# Reworking an antibody Fv against a 4Fe-4S ferredoxin-type protein

Target, the 4Fe-4S ferredoxin-type domain-containing protein (Terrabacteria group): MPKRFKVVINQEHCKSCGVCITFCPRQVLGVSEMRNSAGFQPVEAQKPDECTGCTQCAIMCPDACIEVYRVTVTEHPVAAEESVKR

Starting binder, an antibody Fv with chains H and L, each numbered sequentially as shown: VH: QVQLVQSGAEVKKPGASVKVSCKASGYTFTKSVMNWVRQAPGQGLEWIGWIYPYADLIKYNEKFKGRVTMTRDTSISTAYMELSRLRSDDTAVYYCATGGVDSRSSMAYWGQGTLVTVSS VL: DIQMTQSPSSLSASVGDRVTITCKASQNVDYSLAWFQQKPGKAPKALIYSVDRLESGVPSRFSGSGSGTDFTLTISSLQPEDFATYYCQQNTFLSSTFGQGTKLEIK

Co-folded model of the target and the binder:
């Protein structure tokens, strides 16, 4: 069963420090074009399918803005074929 | 373009300290980690640690913990590495290295190196 | 504490040869694997990051491959300017470890 991971960023609290970008081995994260209410351009997941779930970004974030989730894909009941029901 | 310019060569006696500087330009200094790496004559590369210039985030290689201090001055975009209680086997070229603000590599850009010689 | 072991320690090859340098990690390093080139008297130059991604300005004759603990740098057709020492590196927020280096000499 393929494992998938989702990186969630609290963009309102992000101060765009770049530490998470520096240490992401798969370059999942980048600076977004939006600005939050404090004027920072928060980080976003730009290549979400590349995430391996290593959690470095969540552990390192000085503002505790990042969470990493394992996403379980369940088998679709039709013909035992896996189908995207996400 | 990202540029890292280091301070000049130093000659020190055993027991002394040395402080190497690394002036950054061409990127936002506070937005990227700065690494320090050394290379003894004829030897390979050895990581000393990294500092994140914006906040109180520093990681030292355990081999150097207690003898190394990394600091920075954000007003002049300069990082510093100080090594104390020098020994002859601390003779090496010391490099700073950064990824700038791009998302590729944390050591994409390197300074020119600073030779520190420790001899009696 | 991760050790990175390169092989060979040195090799000689002719212009035009295909050269392969290997790097073995003491434990799984995920995709946190990079390759560097260093010429005498100069700072290292980044070649490859994330196992197989080429840094900007690096010639396409360089490539990286591997997974888990076993990684390879390949030069598909050796050029005279490729005389250098090559290092692999694992790099995380906890630590960074370089291999001991592979010296490539041109015959």
């Amino acid at each position: 069963m393929p494992k998938r991971f989702k990186v969630v960023i609290n963009q309102e609290h992000c101060k765009s420090c770049g530490v998470c970008i520096t240490f992401c081995p798969r370059q999942v994260l980048g600076v977004s074009e939006m600005r939050n209410s404090a004027g920072f351009q928060p980080v976003e997941a730009q290549k979400p399918d590349e995430c391996t779930g290593c959690t470095q970004c969540a552990i390192m974030c000085p503002d505790a803005c990042i969470e990493v989730y394992r996403v379980t894909v369940t088998e679709h009941p039709v013909a035992a074929e896996e189908s995207v029901k996400r | 373009q990202v540029q890292l310019v280091q301070s000049g060569a130093e000659v020190k006696k055993p027991g002394a300290s040395v402080k190497v500087s690394c002036k950054a330009s061409g990127y936002t200094f506070t937005k990227s980690v700065m690494n320090w790496v050394r290379q003894a004559p004829g030897q390979g590369l050895e990581w000393i640690g990294w500092i994140y210039p914006y906040a109180d985030l520093i990681k030292y290689n355990e081999k150097f913990k207690g003898r190394v201090t990394m600091t920075r001055d954000t007003s002049i975009s300069t990082a510093y590495m100080e090594l104390s209680r020098l020994r002859s086997d601390d003779t090496a070229v010391y490099y700073c290295a950064t990824g700038g603000v791009d998302s590729r590599s944390s050591m994409a850009y390197w300074g020119q190196g600073t030779l520190v010689t420790v001899s009696s | 504490d991760i050790q990175m072991t390169q092989s060979p320690s040195s090799l000689s090859a002719s212009v035009g040869d295909r050269v392969t340098i290997t790097c073995k990690a003491s434990q799984n390093v995920d995709y946190s694997l990079a390759w560097f080139q260093q010429k005498p008297g100069k700072a290292p130059k980044a070649l490859i990051y994330s196992v197989d991604r080429l840094e900007s300005g690096v010639p396409s004759r360089f490539s990286g491959s591997g997974s888990g603990t076993d990684f390879t740098l390949t030069i598909s057709s050796l050029q005279p300017e490729d005389f250098a020492t090559y290092y692999c590196q694992q790099n995380t927020f906890l630590s960074s470890t370089f291999g001991q280096g592979t010296k490539l000499e041109i015959k």

The structures and the effects on binding described here were all computed by a model, and none was tested in an assay.

## L:D30T with L:R53A

So, the L:D30T, L:R53A design versus the parent, here the starting design: it was predicted to bind far more weakly. In the parent, L:D30 in CDR-L1 hydrogen-bonded to target T52. L:R53 in CDR-L2 hydrogen-bonded to target Q27 and the backbone of target R26, and formed a salt bridge with target E50, despite the like charges of target R26 and K47 nearby. The variant's placement was too uncertain to read new contacts. Alanine's lack of charge probably hurt, though the pair was never separated. The parent stayed as it was.

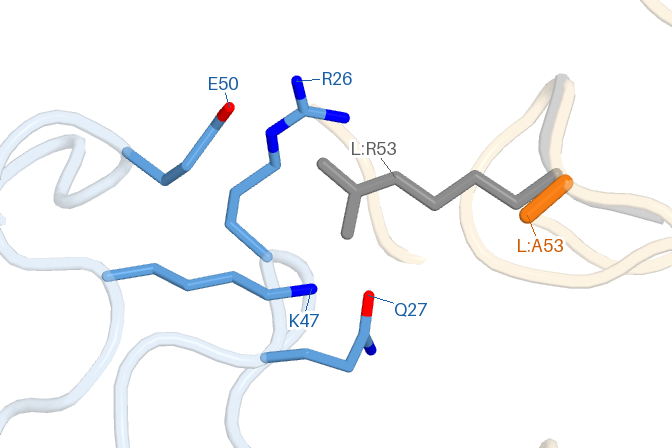
L:R53A near target R26, Q27, K47 and E50, with the variant laid onto the earlier design's pose; the old side chain is gray, the new one orange and the target blue. Here and below, any dashes link polar atoms that lie close in one sampled model; some don't hold up in repeat predictions, and the text doesn't count them.

## L:R53N with L:T92S

With L:R53N and L:T92S engineered into the binder, the target was predicted to find it a much looser partner. The same arginine was replaced, this time by a polar but uncharged side chain, while L:T92 in CDR-L3, which had packed against target Q56, became the slightly smaller serine. No dependable pose came back, so the new contacts are unknown. Asparagine cannot form a salt bridge with target E50, which may be part of the reason. Neither replacement was kept.

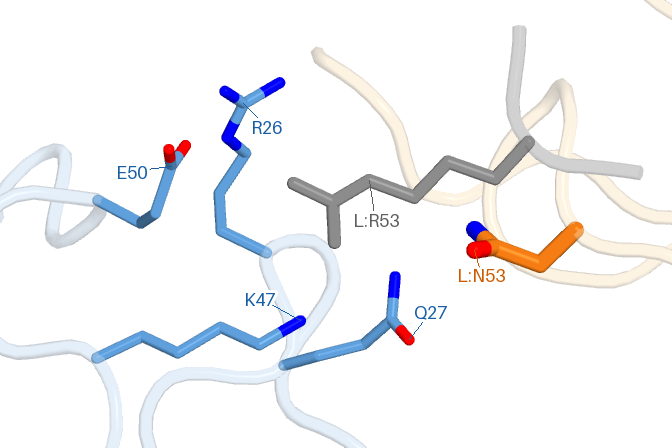
L:R53N near target R26, Q27, K47 and E50.

## L:Y31F with L:R53P

All told, the L:Y31F, L:R53P design was predicted to bind the target more weakly than the parent. L:Y31 in CDR-L1 had packed against target R26 and T52; phenylalanine kept the ring and dropped the hydroxyl. At L:53, proline removed the charge and the hydrogen-bonding side chain that had served target R26, Q27 and E50. The modelled placement was again unreliable. The loss at L:53 is the likelier cause, but the pairing leaves that open. The parent was unchanged.

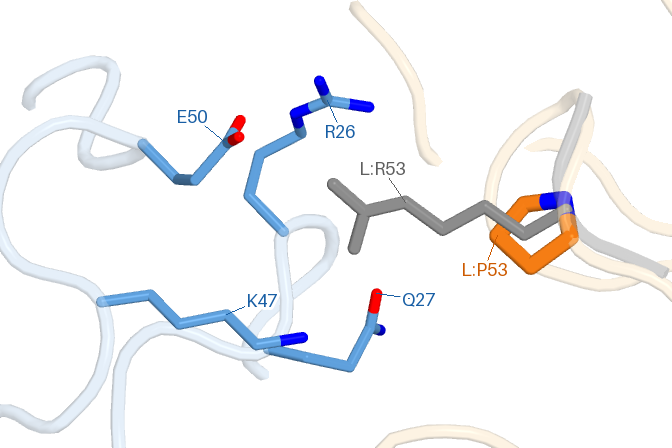
L:R53P near target R26, Q27, K47 and E50, with the variant laid onto the earlier design's pose.

## L:Y49F with L:T92A

Honestly, the L:Y49F, L:T92A design looked like a large step backward in predicted binding. L:Y49, a framework residue, had packed against target Q27, and L:T92 against target Q56. Both replacements trimmed polar groups: one lost a hydroxyl, the other a hydroxyl and a methyl. Without a trustworthy pose, the contacts do not explain why such modest changes should cost so much. Both were dropped.

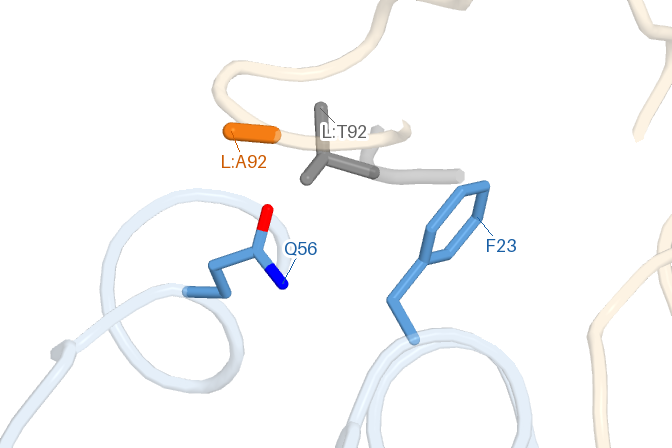
L:T92A near target F23 and Q56.

## H:K31W with L:S50N

In the H:K31W, L:S50N design, the bond with the target was predicted to be weaker than in the parent. H:K31 in CDR-H1 had hydrogen-bonded to the backbone of target S16; the tryptophan packed against target K15, C17 and P62 instead. L:S50 in CDR-L2 had hydrogen-bonded to target R26 and the backbone of target P25, whereas the asparagine made only slight contact with target Q27.

The whole binder shifted. L:S32 gained packing on target P25, but H:R104 and L:Y49 lost their contacts with target Q27, and L:R53 lost its hydrogen bond to the backbone of target R26. Tryptophan's bulk may have favored the shift at the expense of polar contacts. The parent was retained.

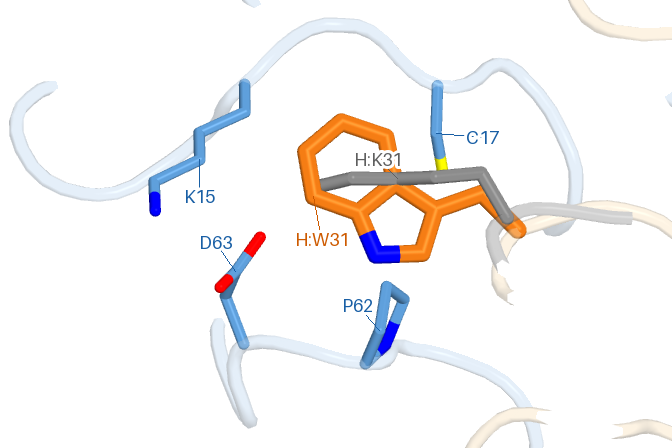
H:K31W near target K15, C17, P62 and D63, with the old binder laid onto the new pose.

## H:Y54E with L:R53E

So, the H:Y54E, L:R53E design versus the parent: a far weaker predicted binder. H:Y54 in CDR-H2 had made only slight contact with target K15. L:R53 was the more engaged residue, and glutamate reversed its charge. The new pose could not be trusted, but a negative side chain placed where arginine had paired with target E50 would be expected to meet repulsion. The two effects were not separated, and neither replacement went forward.

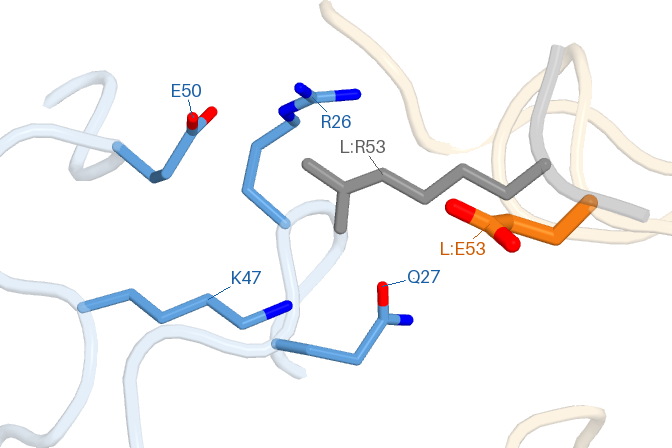
L:R53E near target R26, Q27, K47 and E50.

## L:T92S with L:F93Y

With L:T92S and L:F93Y in place, the target was predicted to find the binder a looser partner. L:F93 in CDR-L3 had packed against target F23, Q56, I59 and M60; the tyrosine kept only the hydrogen bond from its backbone to target Q56. L:S92 still touched target Q56 lightly.

H:K31 gained a hydrogen bond to target S16, the H:S103 backbone one to target Q27, and L:L94 packing on target M60. The H:R104 backbone lost its hydrogen bond to target Q27, and L:R53 its bond to the backbone of target R26. The added hydroxyl possibly suited this largely nonpolar patch poorly. The parent stood.

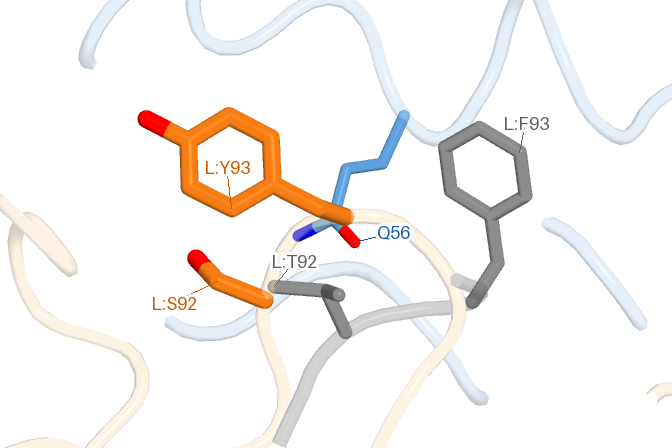
L:F93Y and L:T92S near target Q56, with the old binder laid onto the new pose.

## L:Y31P with L:S50A

All told, the L:Y31P, L:S50A design was predicted to bind the target far more weakly. L:Y31 had supplied an aromatic surface against target R26 and T52, and L:S50 hydrogen bonds to target R26 and the backbone of target P25. Proline has no aromatic ring and alanine no hydroxyl, so both kinds of contact were probably lost, although the pose was too uncertain to confirm it. Nothing was carried forward.

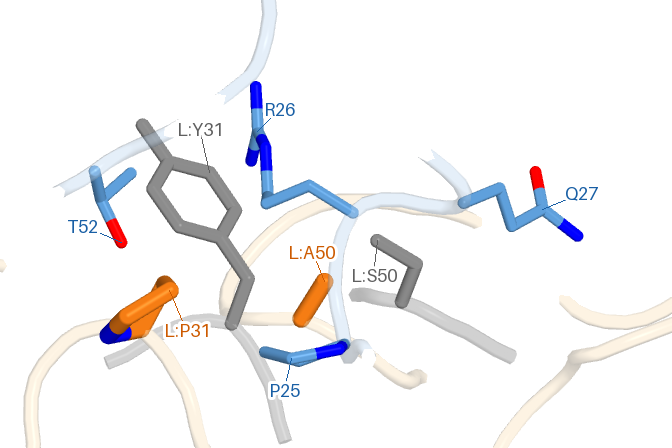
L:Y31P and L:S50A near target P25, R26, Q27 and T52.

## H:Y54F with L:S32D

Honestly, the H:Y54F, L:S32D design looked like a large step backward in predicted binding. Both parent residues had been marginal: H:Y54 made light contact with target K15, and L:S32 in CDR-L1 with target P25 and Q56. The replacements removed a hydroxyl from one and put a negative charge on the other. The old contacts do not account for so large a drop, and no reliable new ones were available. The parent did not change.

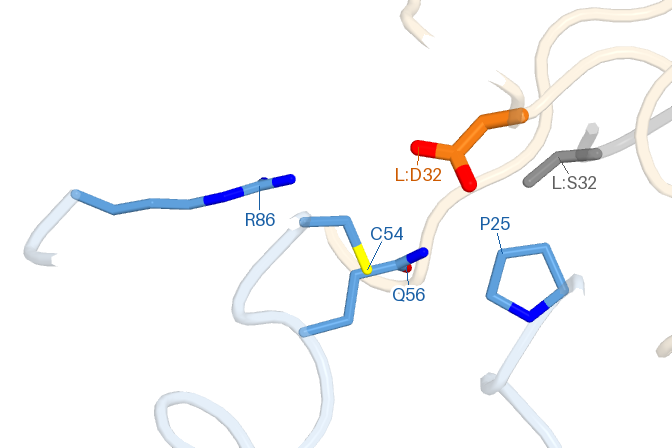
L:S32D near target P25, C54, Q56 and R86.

## L:Y31D with L:S50G

In the L:Y31D, L:S50G design, the bond with the target was predicted to be far weaker than in the parent. Aspartate replaced the ring that had packed against target R26 and T52, and glycine removed the side chain that had hydrogen-bonded to target R26 and the backbone of target P25. The placement was not dependable. Losing the ring and the hydroxyl together is a plausible cause, even though aspartate's charge is opposite to that of target R26. Both replacements were discarded.

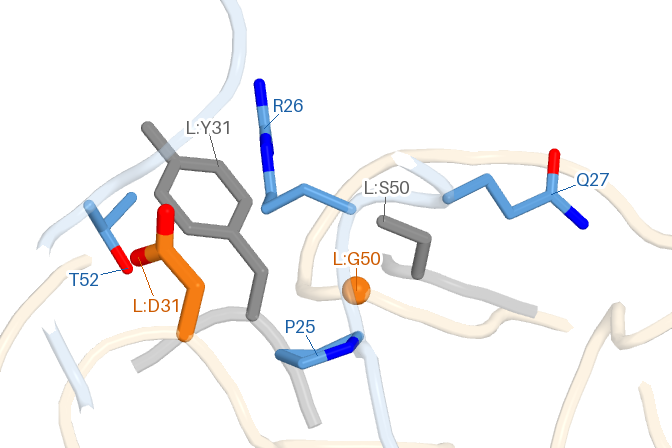
L:Y31D and L:S50G near target P25, R26, Q27 and T52.

## H:S103N with L:S32R

So, the H:S103N, L:S32R design versus the parent: it was predicted to bind more tightly. H:S103 in CDR-H3 had made slight contact with target I21, Q27 and L29; the asparagine packed against target Q27. L:S32 had only grazed target P25 and Q56, whereas the arginine packed on target P25 and hydrogen-bonded to the backbone of target F23.

H:Y52 gained hydrogen bonds to the backbones of target G18 and V19, and packing on target T22. In exchange, the H:R104 backbone lost its hydrogen bond to target Q27, L:T92 its packing on target Q56, and the L:F93 backbone its hydrogen bond to target Q56. Arginine's greater reach probably helped, but the pair shares the credit. Both replacements were kept, forming the new parent.

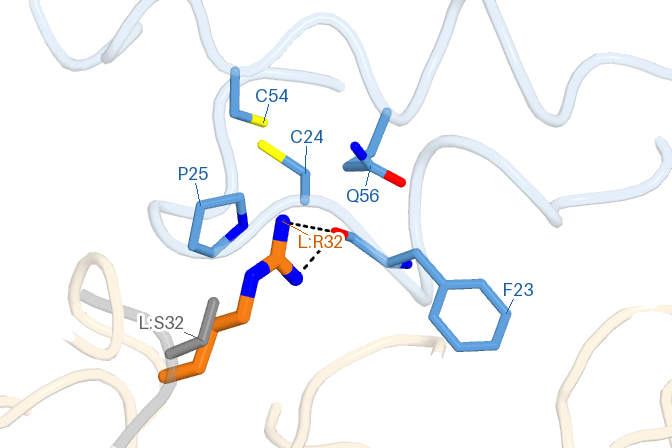
L:S32R near target F23, C24, P25, C54 and Q56.

## H:N103S with L:R32F

With H:N103S and L:R32F engineered in, the target was predicted to find the binder a looser partner than the new parent. H:103 returned to its starting serine, which packed against target I21 and Q27. L:F32 packed on target P25, C54 and Q56 but gave up the hydrogen bond to the backbone of target F23, which its side chain cannot form.

L:Y49 gained a hydrogen bond to target Q27, and L:F93 a backbone one to target Q56 plus packing on target I59. H:Y52 lost its contacts with target G18 and T22, and L:R53 its packing on target R26. The parent kept H:N103 and L:R32.

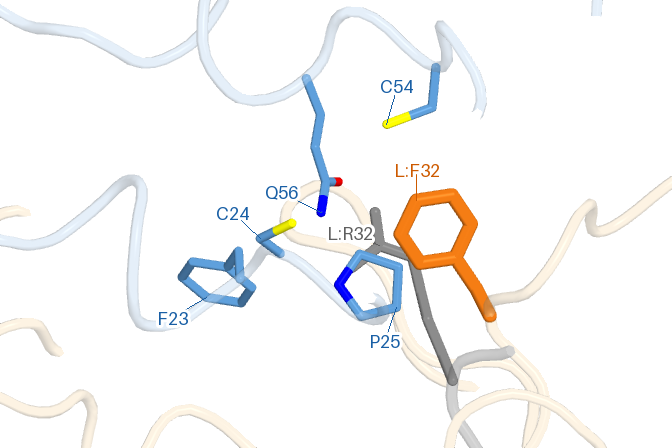
L:R32F near target F23, C24, P25, C54 and Q56.

## H:Y52A with L:F93P

All told, the H:Y52A, L:F93P design was predicted to bind the target more strongly. H:Y52 in CDR-H2 had hydrogen-bonded to the backbones of target C17, G18 and V19 and packed on target V19 and T22; the alanine only touched target C17 and V19. L:P93 kept the packing on target F23, Q56 and M60.

H:K31 gained a hydrogen bond to target Q41, H:V33 packing on target V19, and H:W50 packing on target M60. The smaller alanine may have let these neighbors settle closer, offsetting the lost bonds. Both replacements joined the parent.

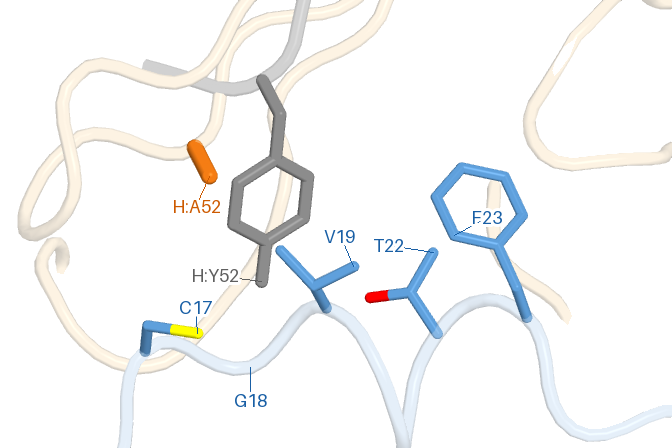
H:Y52A near target C17, G18, V19, T22 and F23.

## H:Y54W with L:R32K

Honestly, the H:Y54W, L:R32K design looked like a step backward in predicted binding. H:Y54 now packed against target K15, C17 and F40, and the tryptophan kept all three contacts. L:K32 packed on target P25 and Q56 but lost the hydrogen bond to the backbone of target F23. The salt bridge from L:D52 to target R26 and the packing of L:R53 on that residue also disappeared. Lysine kept the positive charge, so charge alone was apparently not enough at L:32. The parent was left alone.

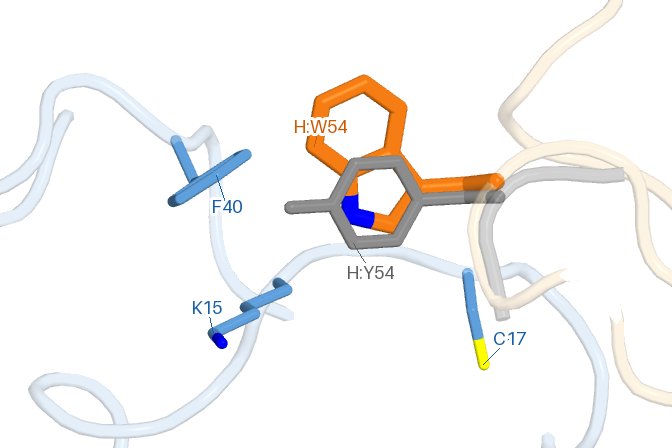
H:Y54W near target K15, C17 and F40.

## L:D30H with L:R53S

In the L:D30H, L:R53S design, the bond with the target was predicted to be weaker than in the parent. L:D30 by now made only light contact with target P25, T52 and C54, and the histidine merely touched target P25. L:S53 held no lasting contact, where arginine had engaged target R26, Q27 and E50. Around it, L:S50 lost its hydrogen bonds to target R26, and L:D52 its salt bridge with the same residue. Serine is probably too short, and lacks the charge, to do arginine's work. Neither replacement was adopted.

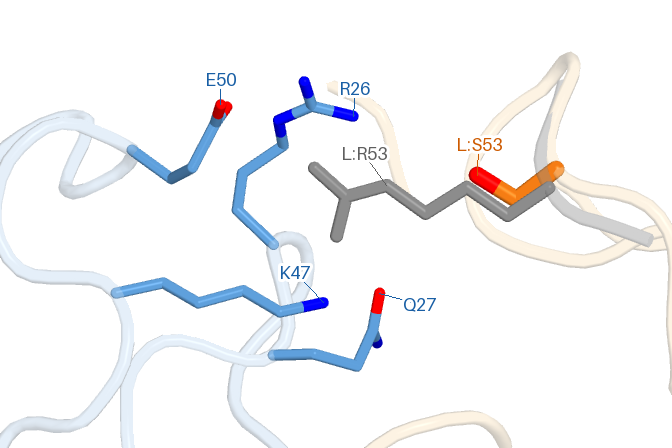
L:R53S near target R26, Q27, K47 and E50.

## L:D30G with L:R32V

So, the L:D30G, L:R32V design versus the parent: weaker predicted binding. L:G30 had no lasting contact with the target. L:V32 still packed on target P25 but lost the hydrogen bond to the backbone of target F23, and L:Y31 lost its packing on target P25. Valine's nonpolar side chain cannot make that hydrogen bond, a likely contributor. The parent kept L:D30 and L:R32.

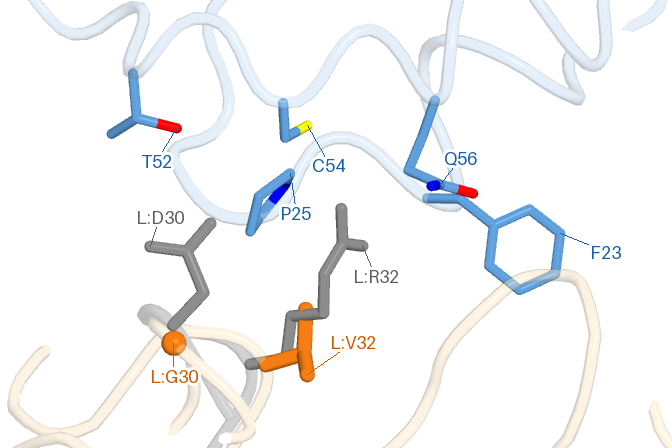
L:R32V and L:D30G near target F23, P25, T52, C54 and Q56.

## H:N103V with L:Y31W

With H:N103V and L:Y31W engineered in, the target was predicted to find the binder an essentially unchanged partner. H:N103 had hydrogen-bonded to the backbones of target Q27 and L29 and packed on target Q27; the valine made no lasting contact. L:W31 kept the packing on target P25 and R26 but not on target T52. These contacts alone would suggest a loss, so they do not explain the result; the larger aromatic ring may have compensated. With no gain, the parent was not replaced.

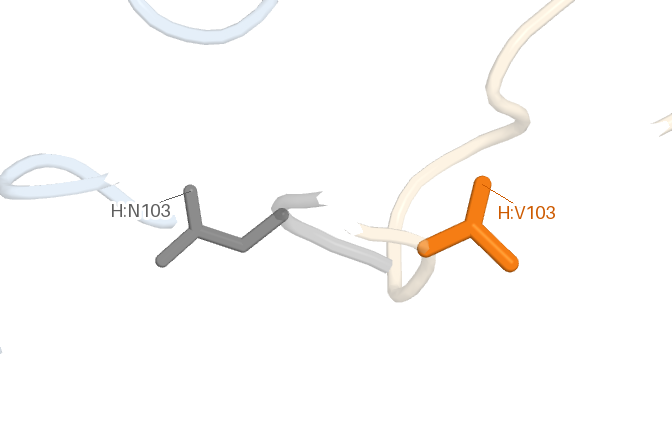
H:N103V, with the old binder laid onto the new pose and no target residue close enough to be drawn.

## L:T92Y with L:P93V

All told, the L:T92Y, L:P93V design was predicted to bind the target far more weakly. L:T92 had barely met target F23, while the tyrosine packed on target Q56. L:V93 kept only light contact with target Q56 and M60, losing the firmer packing that proline had made there and on target F23.

The H:N103 backbone gained a hydrogen bond to target Q27, but its side chain lost the one to that residue's backbone. L:R32 gained packing on target Q56, and H:K31 lost its contacts with target S16 and Q41. Tyrosine's bulk may have disturbed the neighboring contacts. The parent remained.

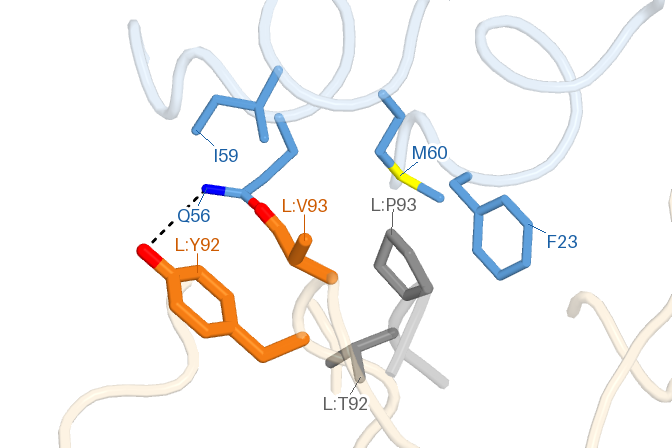
L:P93V and L:T92Y near target F23, Q56, I59 and M60.

## The best design

The overall best was the parent carrying H:Y52A, H:S103N, L:S32R and L:F93P, predicted to bind far more strongly than the starting design.

Best design: VH: QVQLVQSGAEVKKPGASVKVSCKASGYTFTKSVMNWVRQAPGQGLEWIGWIAPYADLIKYNEKFKGRVTMTRDTSISTAYMELSRLRSDDTAVYYCATGGVDNRSSMAYWGQGTLVTVSS VL: DIQMTQSPSSLSASVGDRVTITCKASQNVDYRLAWFQQKPGKAPKALIYSVDRLESGVPSRFSGSGSGTDFTLTISSLQPEDFATYYCQQNTPLSSTFGQGTKLEIK

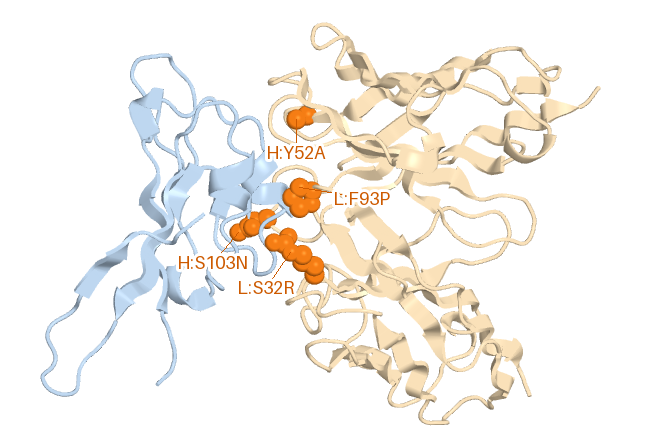
The whole final complex, with the target pale blue, the binder pale orange and the side chains that differ from the start shown as orange spheres.

## What this target wants from a binder

The predictions favor a light chain that holds the target's P25 to Q27 stretch with polar and charged side chains. L:53 wants arginine: alanine, asparagine, proline, glutamate and serine all came out worse, though always beside a second replacement. L:50 favors serine over asparagine, alanine or glycine, with the same caution. At L:32, arginine, which bonded to the backbone of target F23, was favored; lysine, phenylalanine and valine accompanied losses, and aspartate a large one from the starting serine.

L:31 seems to want an aromatic ring. Tryptophan was tolerated, proline and aspartate were not, and phenylalanine's loss came alongside L:R53P. L:93 needs a compact nonpolar fit against target F23, Q56 and M60, where proline was favored and tyrosine and valine were not. Changes at L:30 and L:92 never helped, but none was tested alone.

On the heavy chain, H:V33 and H:W50 supply nonpolar packing around target V19, F23 and M60, and were never varied. H:54 is best left as tyrosine, and H:K31 as lysine, on paired evidence. Alanine at H:52 was favored alongside L:F93P, so a large side chain there is not required. Asparagine at H:103 is a reasonable choice rather than a proven need, since valine cost nothing beside L:Y31W. Above all, avoid removing or reversing the charge at L:53, and test the paired replacements singly before trusting any one of them.